The target was a pentapeptide repeat-containing protein from Demequina.

Target sequence: MVARATASHGPQGPKLREVELGHLTEADAYDIDEDTTLEGLRWADASFGDRALRGVAFVGCEFVNVALGDADLTAARFGESRLTRLNVPVLQTPDASWVGAEITASRIGAWEAYGANLRATRLTECKVTYANLRGATLTDVLLTGCTFDELDLMDVKGARVSFVDCTIGVLTAHRTQISDLDLRGASIGAVSGMDGLKGATMSDTQVALLAPQFADHLGIVVQ

Starting nanobody sequence: QVQLVESGGGLVQAGGSLRLSCAASGNISNILVVGWYRQTPGSQRELVATIFDFRSPDAGNTNYVDSVKGRFTISGDNAKNTVYLQMSSLKPEDTAVYYCNLYRRPPGGPPPYKYWGQGTQVTVSS

Computed backbone of the complex, before any changes:
């Protein structure tokens, strides 16, 4: 069999589905414990307090204006779930798993997501001061209408990550290895870790705007 | 490290106003967010308001719990390294110890450091 040339003229986009929530039962935030699996529940205008919720799993759940910022959500799982209007100083989700998840219309100071796994997940209309995704895995991730003052992708691996109408103040990409990384929809102020841009897709305009930084990286003197 | 000192608390009648101040000193580079919390005896601290960039306190950089929207305003003075909570139309239910909280990201990638002030008492008489 003769192999076809399968190269496309652009990166493959994220493979995503809409989050489909079934019938949801309204829930009280204080019934949640560590390592518990919670399915088909909705919390609105609630606080999870400062509890340790390590390893808690949410499957097919909805969160609307829920105060998560004081809870320890290390290794939590958010599967097929929608989170809307999270307004938190710190989202403490290191090593968390986000599979088929959506975070929408949220303001986050620091998103602690180091070692996380994001799969088939989207962020929409979110503003994040610092996103710490160091060592995470990102597969089929779409960011739309988002603003990051700093987005830290150091040691991140993955595939099919796209930005649409986003702003990134500083992109940190040391040792980033993401295939089909599409940056064309992001306005990027600065890049730290140019090695992580290998194979990424940028527009002509983006390359022109970053040219002084590319020159500096190469040791080219610009006068 | 960082030291936070709250001031401006006190006794006030319902309908009155107070302005709380939170002065930060020490190594305060790379501030991520500053917040005001309040706590009554026997309860957990409750987030009241946050400011994510006190150099530009527009709607995209501030957030309030619903019970204080329209009555409280968080703001900052970058030259004085101070964050304020202007409280108006005070109600007896606003009676609490108010704490300032600050998150700072050090250079080099460690998780953010979190700092708390000592608290200032606000008492609203009916």
């Amino acid at each position: 069999m003769v192999a076809r040339a399968t190269a496309s003229h652009g990166p493959q986009g994220p493979k995503l589905r809409e989050v489909e929530l079934g019938h949801l039962t309204e829930a009280d935030a204080y019934d949640i414990d560590e390592d518990t699996t919670l399915e088909g529940l909705r919390w609105a205008d609630a606080s999870f307090g400062d509890r340790a919720l390590r390893g808690v799993a949410f499957v097919g759940c909805e969160f609307v204006n829920v105060a998560l910022g004081d809870a320890d959500l290390t290794a939590a799982r958010f599967g097929e779930s929608r989170l809307t209007r999270l307004n938190v100083p710190v989202l403490q989700t290191p090593d968390a798993s986000w599979v088929g998840a959506e975070i929408t219309a949220s303001r986050i100071g620091a998103w602690e997501a180091y070692g996380a796994n994001l799969r088939a997940t989207r962020l929409t209309e979110c503003k994040v001061t610092y996103a710490n995704l160091r060592g995470a895995t990102l597969t089929d991730v779409l960011l739309t209408g988002c603003t990051f003052d700093e987005l830290d992708l150091m040691d991140v691996k993955g595939a099919r990550v796209s930005f649409v109408d986003c702003t990134i103040g500083v992109l940190t990409a040391h040792r980033t290895q993401i295939s089909d990384l599409d940056l064309r929809g992001a306005s990027i102020g600065a890049v730290s870790g140019m090695d992580g841009l290998k194979g990424a897709t940028m527009s002509d305009t983006q390359v022109a705007l970053l040219a002084p930084q590319f020159a500096d990286h190469l040791g080219i003197v610009v006068q | 490290q960082v030291q936070l000192v709250e001031s401006g608390g006190g006794l006030v009648q319902a309908g009155g106003s107070l302005r709380l101040s939170c002065a930060a000193s020490g190594n305060i580079s790379n501030i991520l967010v500053v917040g005001w919390y309040r706590q009554t005896p026997g309860s957990q601290r409750e987030l009241v308001a946050t400011i994510f960039d006190f150099r530009s306190p527009d709607a995209g950089n501030t957030n309030y719990v619903d019970s204080v929207k329209g009555r409280f305003t968080i703001s900052g003075d970058n030259a004085k390294n101070t964050v304020y909570l202007q409280m108006s139309s005070l109600k007896p239910e606003d009676t609490a110890v108010y704490y300032c909280n600050l998150y700072r990201r050090p250079p080099g990638g460690p998780p953010p450091y979190k700092y708390w002030g000592q608290g200032t008492q606000v008492t609203v008489s009916s």

All structures and binding outcomes were computed, not measured.

The first mutant changed P to V at position 112, in the binder's CDR3 loop, where the proline rested against target E112. The substitution left the predicted hold on the target tighter, and this mutant became the current lead. Valine only grazed target V90, A110 and E112, so the benefit may have come from freeing the backbone of proline's ring.

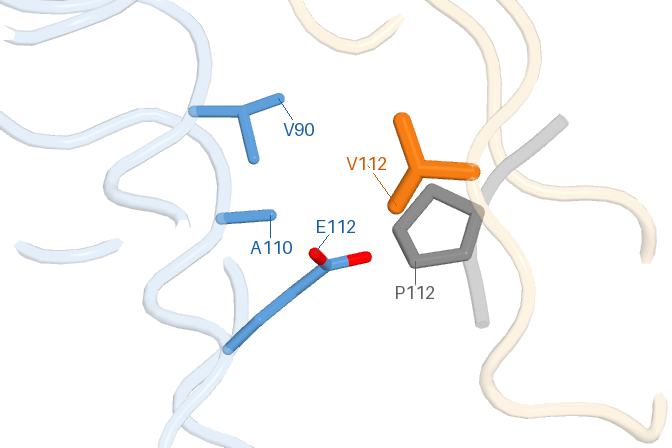
P to V at position 112, with the old side chain gray, the new one orange, and target V90, A110 and E112 blue. Each close-up shows one of several predicted models, with close polar atoms joined by dashes; the description keeps to bonds found in a majority of the models.

Binder R105, also in CDR3, lay against target Y130 and formed a salt bridge with target E150. Changing R to N at position 105 gave a much worse predicted binder. Asparagine kept the Y130 contact but, being short and neutral, lost the bridge, the likely cause. Binder Y37 also lost its hydrogen bond to target D70.

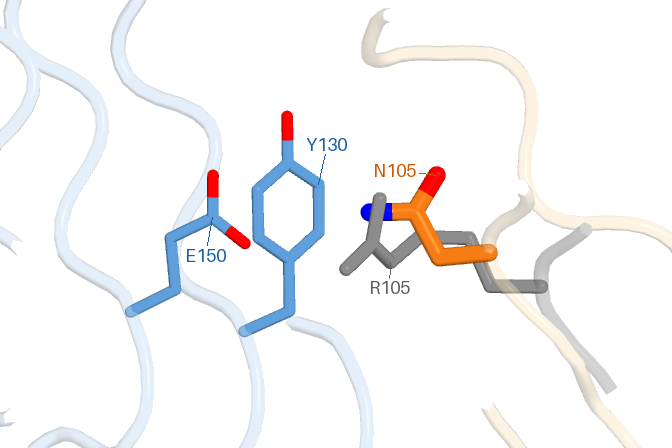
R to N at position 105, beside target Y130 and E150.

In CDR3, Y103 sat against target P89 and V90. When Y was changed to F at position 103, predicted binding stayed put, and the current lead was retained. Phenylalanine made the same contacts, suggesting that the hydroxyl contributed little.

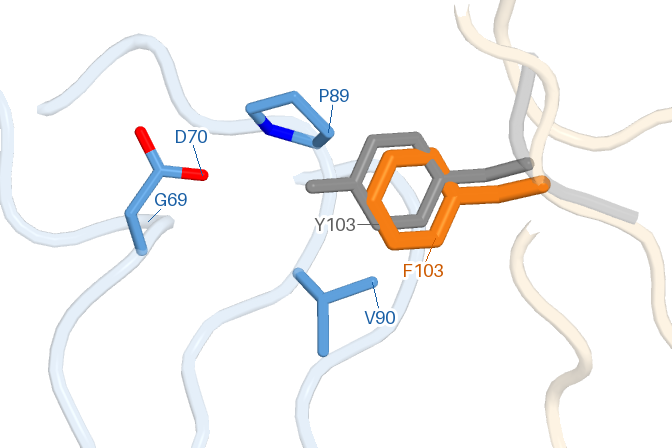
Y to F at position 103, with target G69, D70, P89 and V90.

The next mutant changed R to Y at position 105, replacing the arginine that touched target Y130 and E150. With this substitution, the modelled association seemed to deteriorate. Tyrosine touched both residues but made no salt bridge, and binder N63 lost a hydrogen bond to target N87. New contacts from binder L32 to target A110 and binder G108 to target R134 apparently did not compensate.

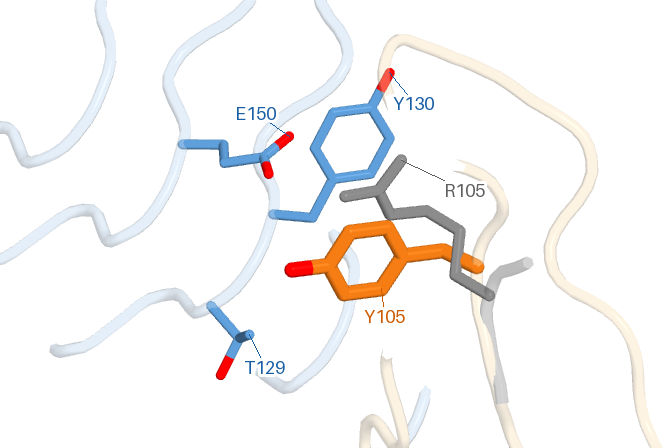
R to Y at position 105, near target T129, Y130 and E150.

The CDR3 residue P111 had no consistent contact with the target. Changing P to R at position 111 tightened the predicted hold, and the substitution was carried forward. Arginine found no stable partner either, although binder Y37 now leaned on target D70. The contacts did not clearly explain the gain.

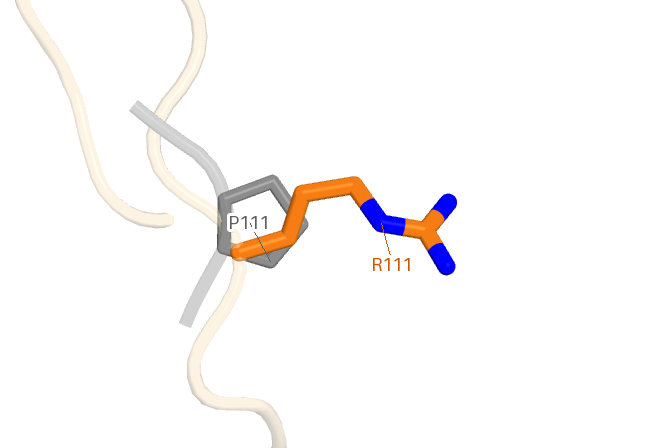
P to R at position 111, with no target residue near enough to draw.

Two substitutions came together: L to S at position 32 in CDR1, and F to E at position 52 in CDR2. Leucine had touched target T129, while phenylalanine had covered target V88, R107, I108 and G109. The prediction: a far worse binder. The mutant could not be placed reliably on the target. Loss of hydrophobic packing was a plausible cause, but neither substitution could be blamed alone.

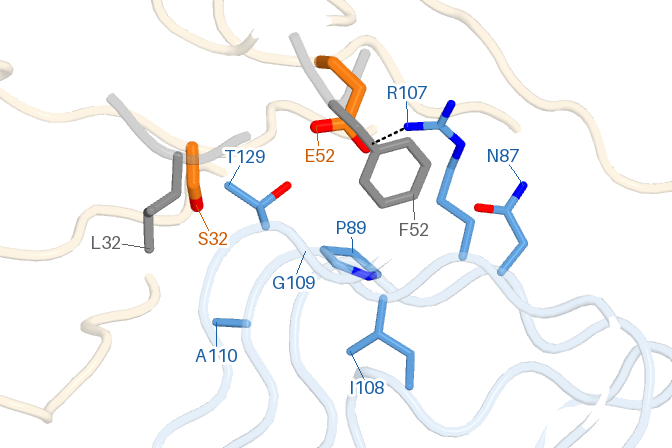
L to S at position 32 and F to E at position 52, with target residues including R107, I108, G109 and T129.

In CDR2, T50 just brushed target P89. When T was changed to V at position 50, computed binding stayed about level, and the current lead kept its threonine. Valine, similar in shape but nonpolar, settled more fully against P89, apparently to little advantage.

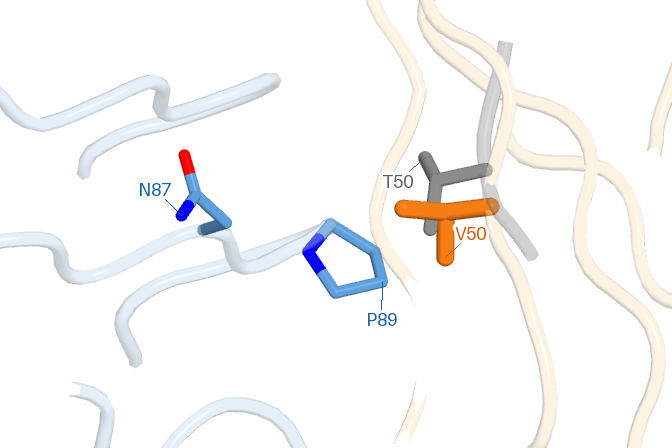
T to V at position 50, beside target N87 and P89.

R to Y at position 105 was tried again, now with binder R111 present, and with R105 still touching target Y130 and bridging to target E150. With this substitution, the predicted association seemed to deteriorate sharply. Tyrosine kept the Y130 contact and hydrogen-bonded to target N132, but the salt bridge was gone, again the likely cost. Binder L32 gained packing, while binder Y37, L47 and P110 came away from target D70, P89 and R134, respectively.

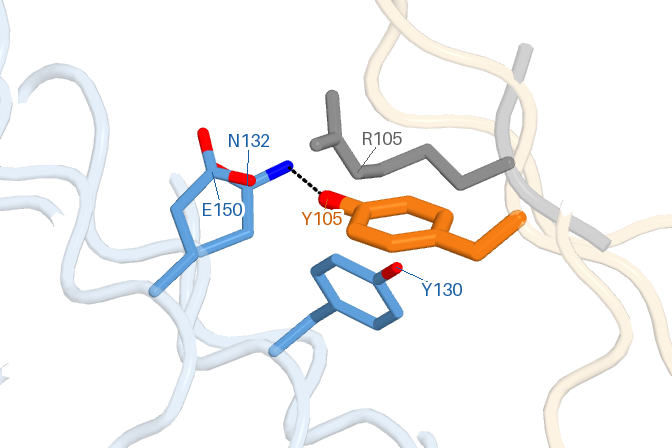
R to Y at position 105, with target Y130, N132 and E150.

Changing Y to E at position 103 replaced the ring lying on target P89 and V90. It left the predicted hold far looser, and no dependable binding arrangement emerged. Since phenylalanine had been tolerated, this nonpolar patch probably suited a ring and penalized a charge that would have to shed its water.

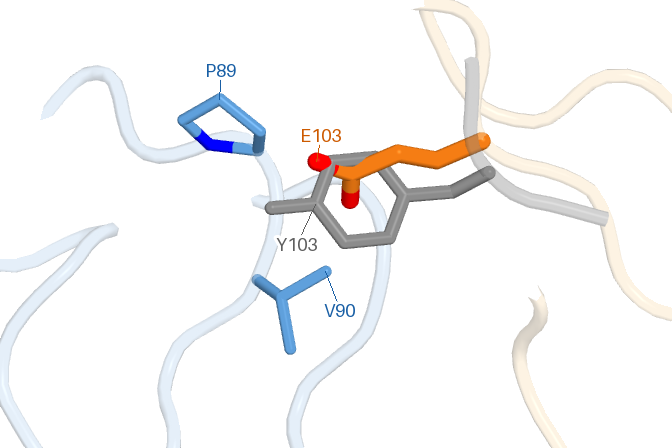
Y to E at position 103, near target P89 and V90.

In CDR3, P110 rested on target R134. Changing P to E at position 110 gave a worse predicted binder. Glutamate kept that contact and even added a salt bridge to R134, so the contacts did not account for the decline. A new charge pair does not always repay the cost of desolvating and ordering its side chains.

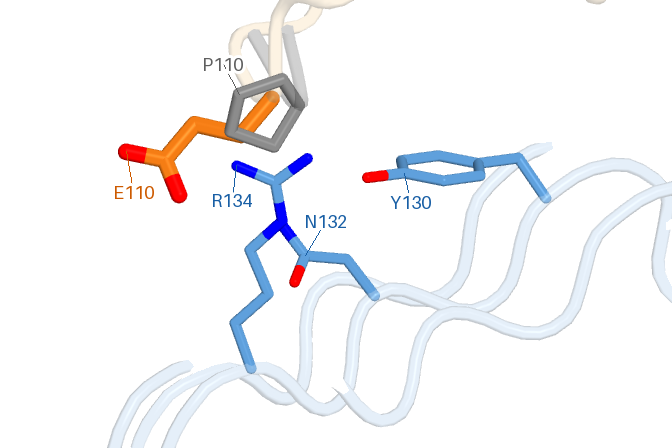
P to E at position 110, with target Y130, N132 and R134.

Another mutant changed P to G at position 110, removing the same ring from target R134. Predicted binding went up, and this became the current lead. The glycine backbone hydrogen-bonded to target Y130 and N132. Nearby, the backbone of binder G108 bonded to target R134, and binder R105 and R111 packed against target E150 and Y114, respectively, although binder N63 lost its bond to target N87. Glycine probably let the loop approach in a shape that neither proline nor glutamate favored.

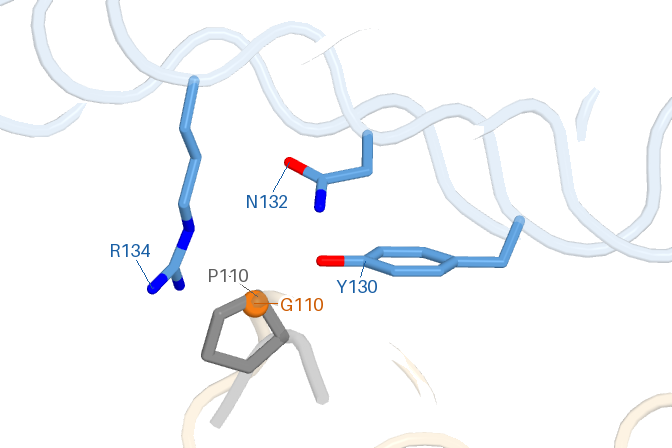
P to G at position 110, with target Y130, N132 and R134.

Next, D to S at position 53 was combined with R to K at position 105. The CDR2 aspartate had no regular partner, while the arginine engaged target Y130 and E150. With both substitutions, the modelled association seemed to improve, and both entered the current lead. Serine touched target T129 and hydrogen-bonded to target D149, while lysine preserved the Y130 contact and the E150 bridge.

Elsewhere in CDR2, D58 gained a salt bridge to target R107 but approached the like charge of target D149. The backbone of binder A59 bonded to target K127, and binder F52 left target I108. Removing an acid may have helped CDR2 settle near D149, but the effects of the two substitutions could not be separated.

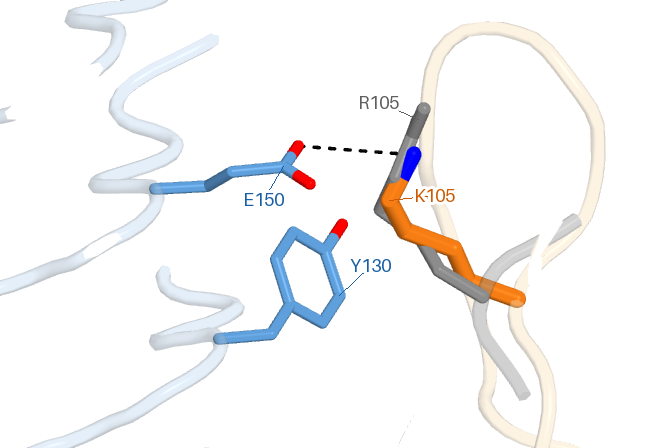
R to K at position 105, beside target Y130 and E150.

Binder R111 by now lay against target Y114 and hydrogen-bonded to it. Changing R to K at position 111 left the predicted hold about as it was, and arginine stayed. Lysine only skimmed target E112, Y114 and N132, suggesting that the Y114 bond was dispensable. Positive charge, or simply the absence of proline, may have mattered more.

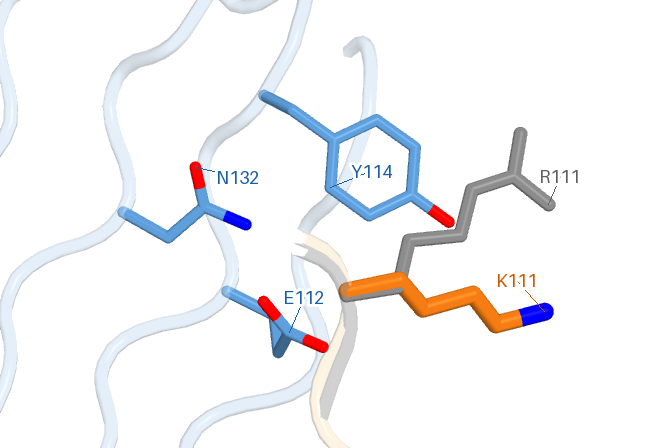
R to K at position 111, near target E112, Y114 and N132.

The backbone of binder G109 hydrogen-bonded to target R134. Changing G to S at position 109 produced a worse computed binder. Serine made only glancing contact with target Y130 and R134, and binder G110 lost its bond to Y130. Binder S53 also lost its packing against target T129, and binder D58 its bridge to target R107. Even a small side chain seemingly disturbed the loop's fit.

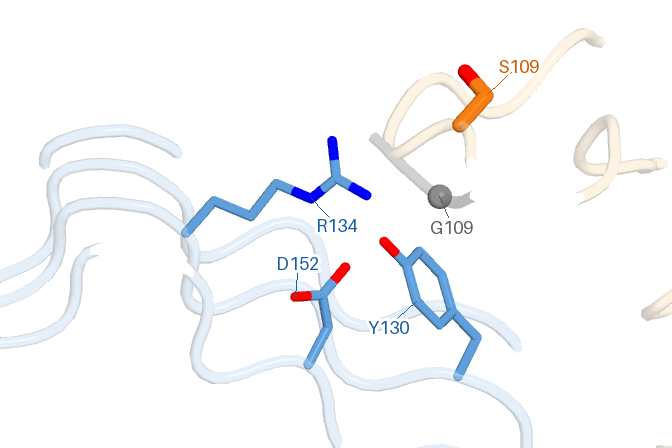
G to S at binder position 109, with target Y130, R134 and D152.

Y to F at position 103 was repeated in the current lead, where the tyrosine touched target V90. Predicted binding again stayed put, and the substitution was not kept. Phenylalanine retained that contact, reinforcing the inference that the ring did the work.

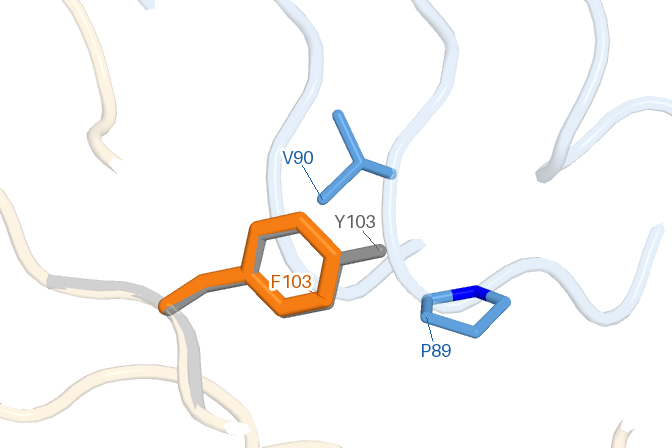
Y to F at position 103, beside target P89 and V90.

In CDR2, A59 hydrogen-bonded through its backbone to target K127. With A to Q at position 59, the predicted association seemed to hold, and the current lead stood. Glutamine made the same bond, which presumably depended little on the side chain.

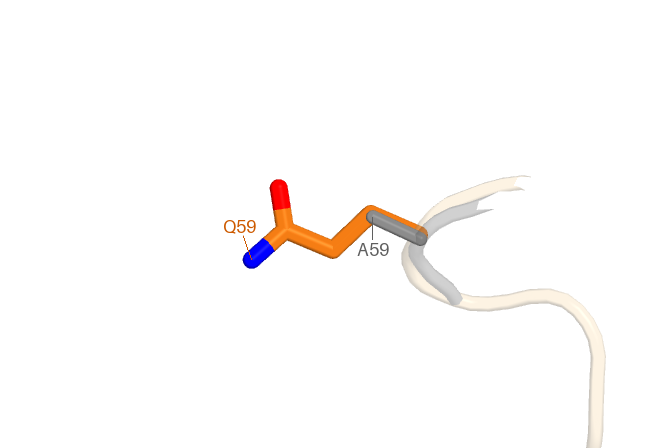
A to Q at position 59, with no target residue close enough to show.

The best design carried D to S at position 53, R to K at position 105, P to G at position 110, P to R at position 111 and P to V at position 112. It was predicted to bind far better than the starting nanobody, through a confidently modelled interface.

Final sequence: QVQLVESGGGLVQAGGSLRLSCAASGNISNILVVGWYRQTPGSQRELVATIFSFRSPDAGNTNYVDSVKGRFTISGDNAKNTVYLQMSSLKPEDTAVYYCNLYRKPPGGGRVYKYWGQGTQVTVSS

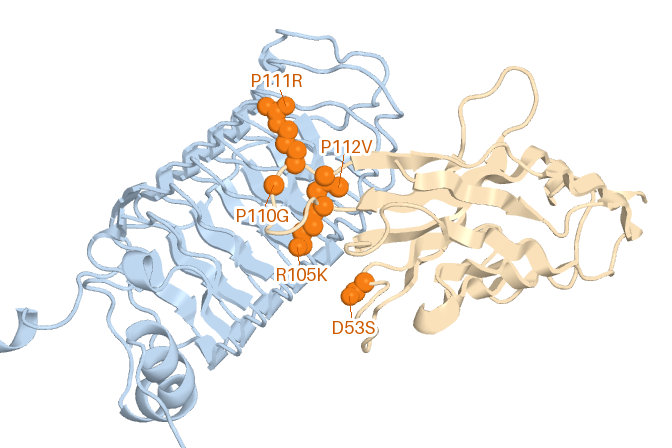
The final complex, with the target pale blue, the binder pale orange and the side chains that differ from the start as orange spheres.

Overall, the predictions favored a long, positively charged side chain at binder position 105, lying on target Y130 and pairing with target E150. They favored an aromatic ring, Y or F, at position 103 against target V90. At the CDR3 tip, they preferred glycines at 109 and 110, whose backbones bonded to target R134, Y130 and N132, followed by R or K at 111 and V at 112. They also supported keeping hydrophobic L32 and F52, tested only as a pair, and placing serine at 53 near target D149, tested only alongside K105. Positions 50 and 59 tolerated the substitutions tried.

The predictions disfavored neutral replacements at binder position 105, glutamate at 103 or 110, serine at 109, prolines from 110 to 112, and making 32 and 52 polar together.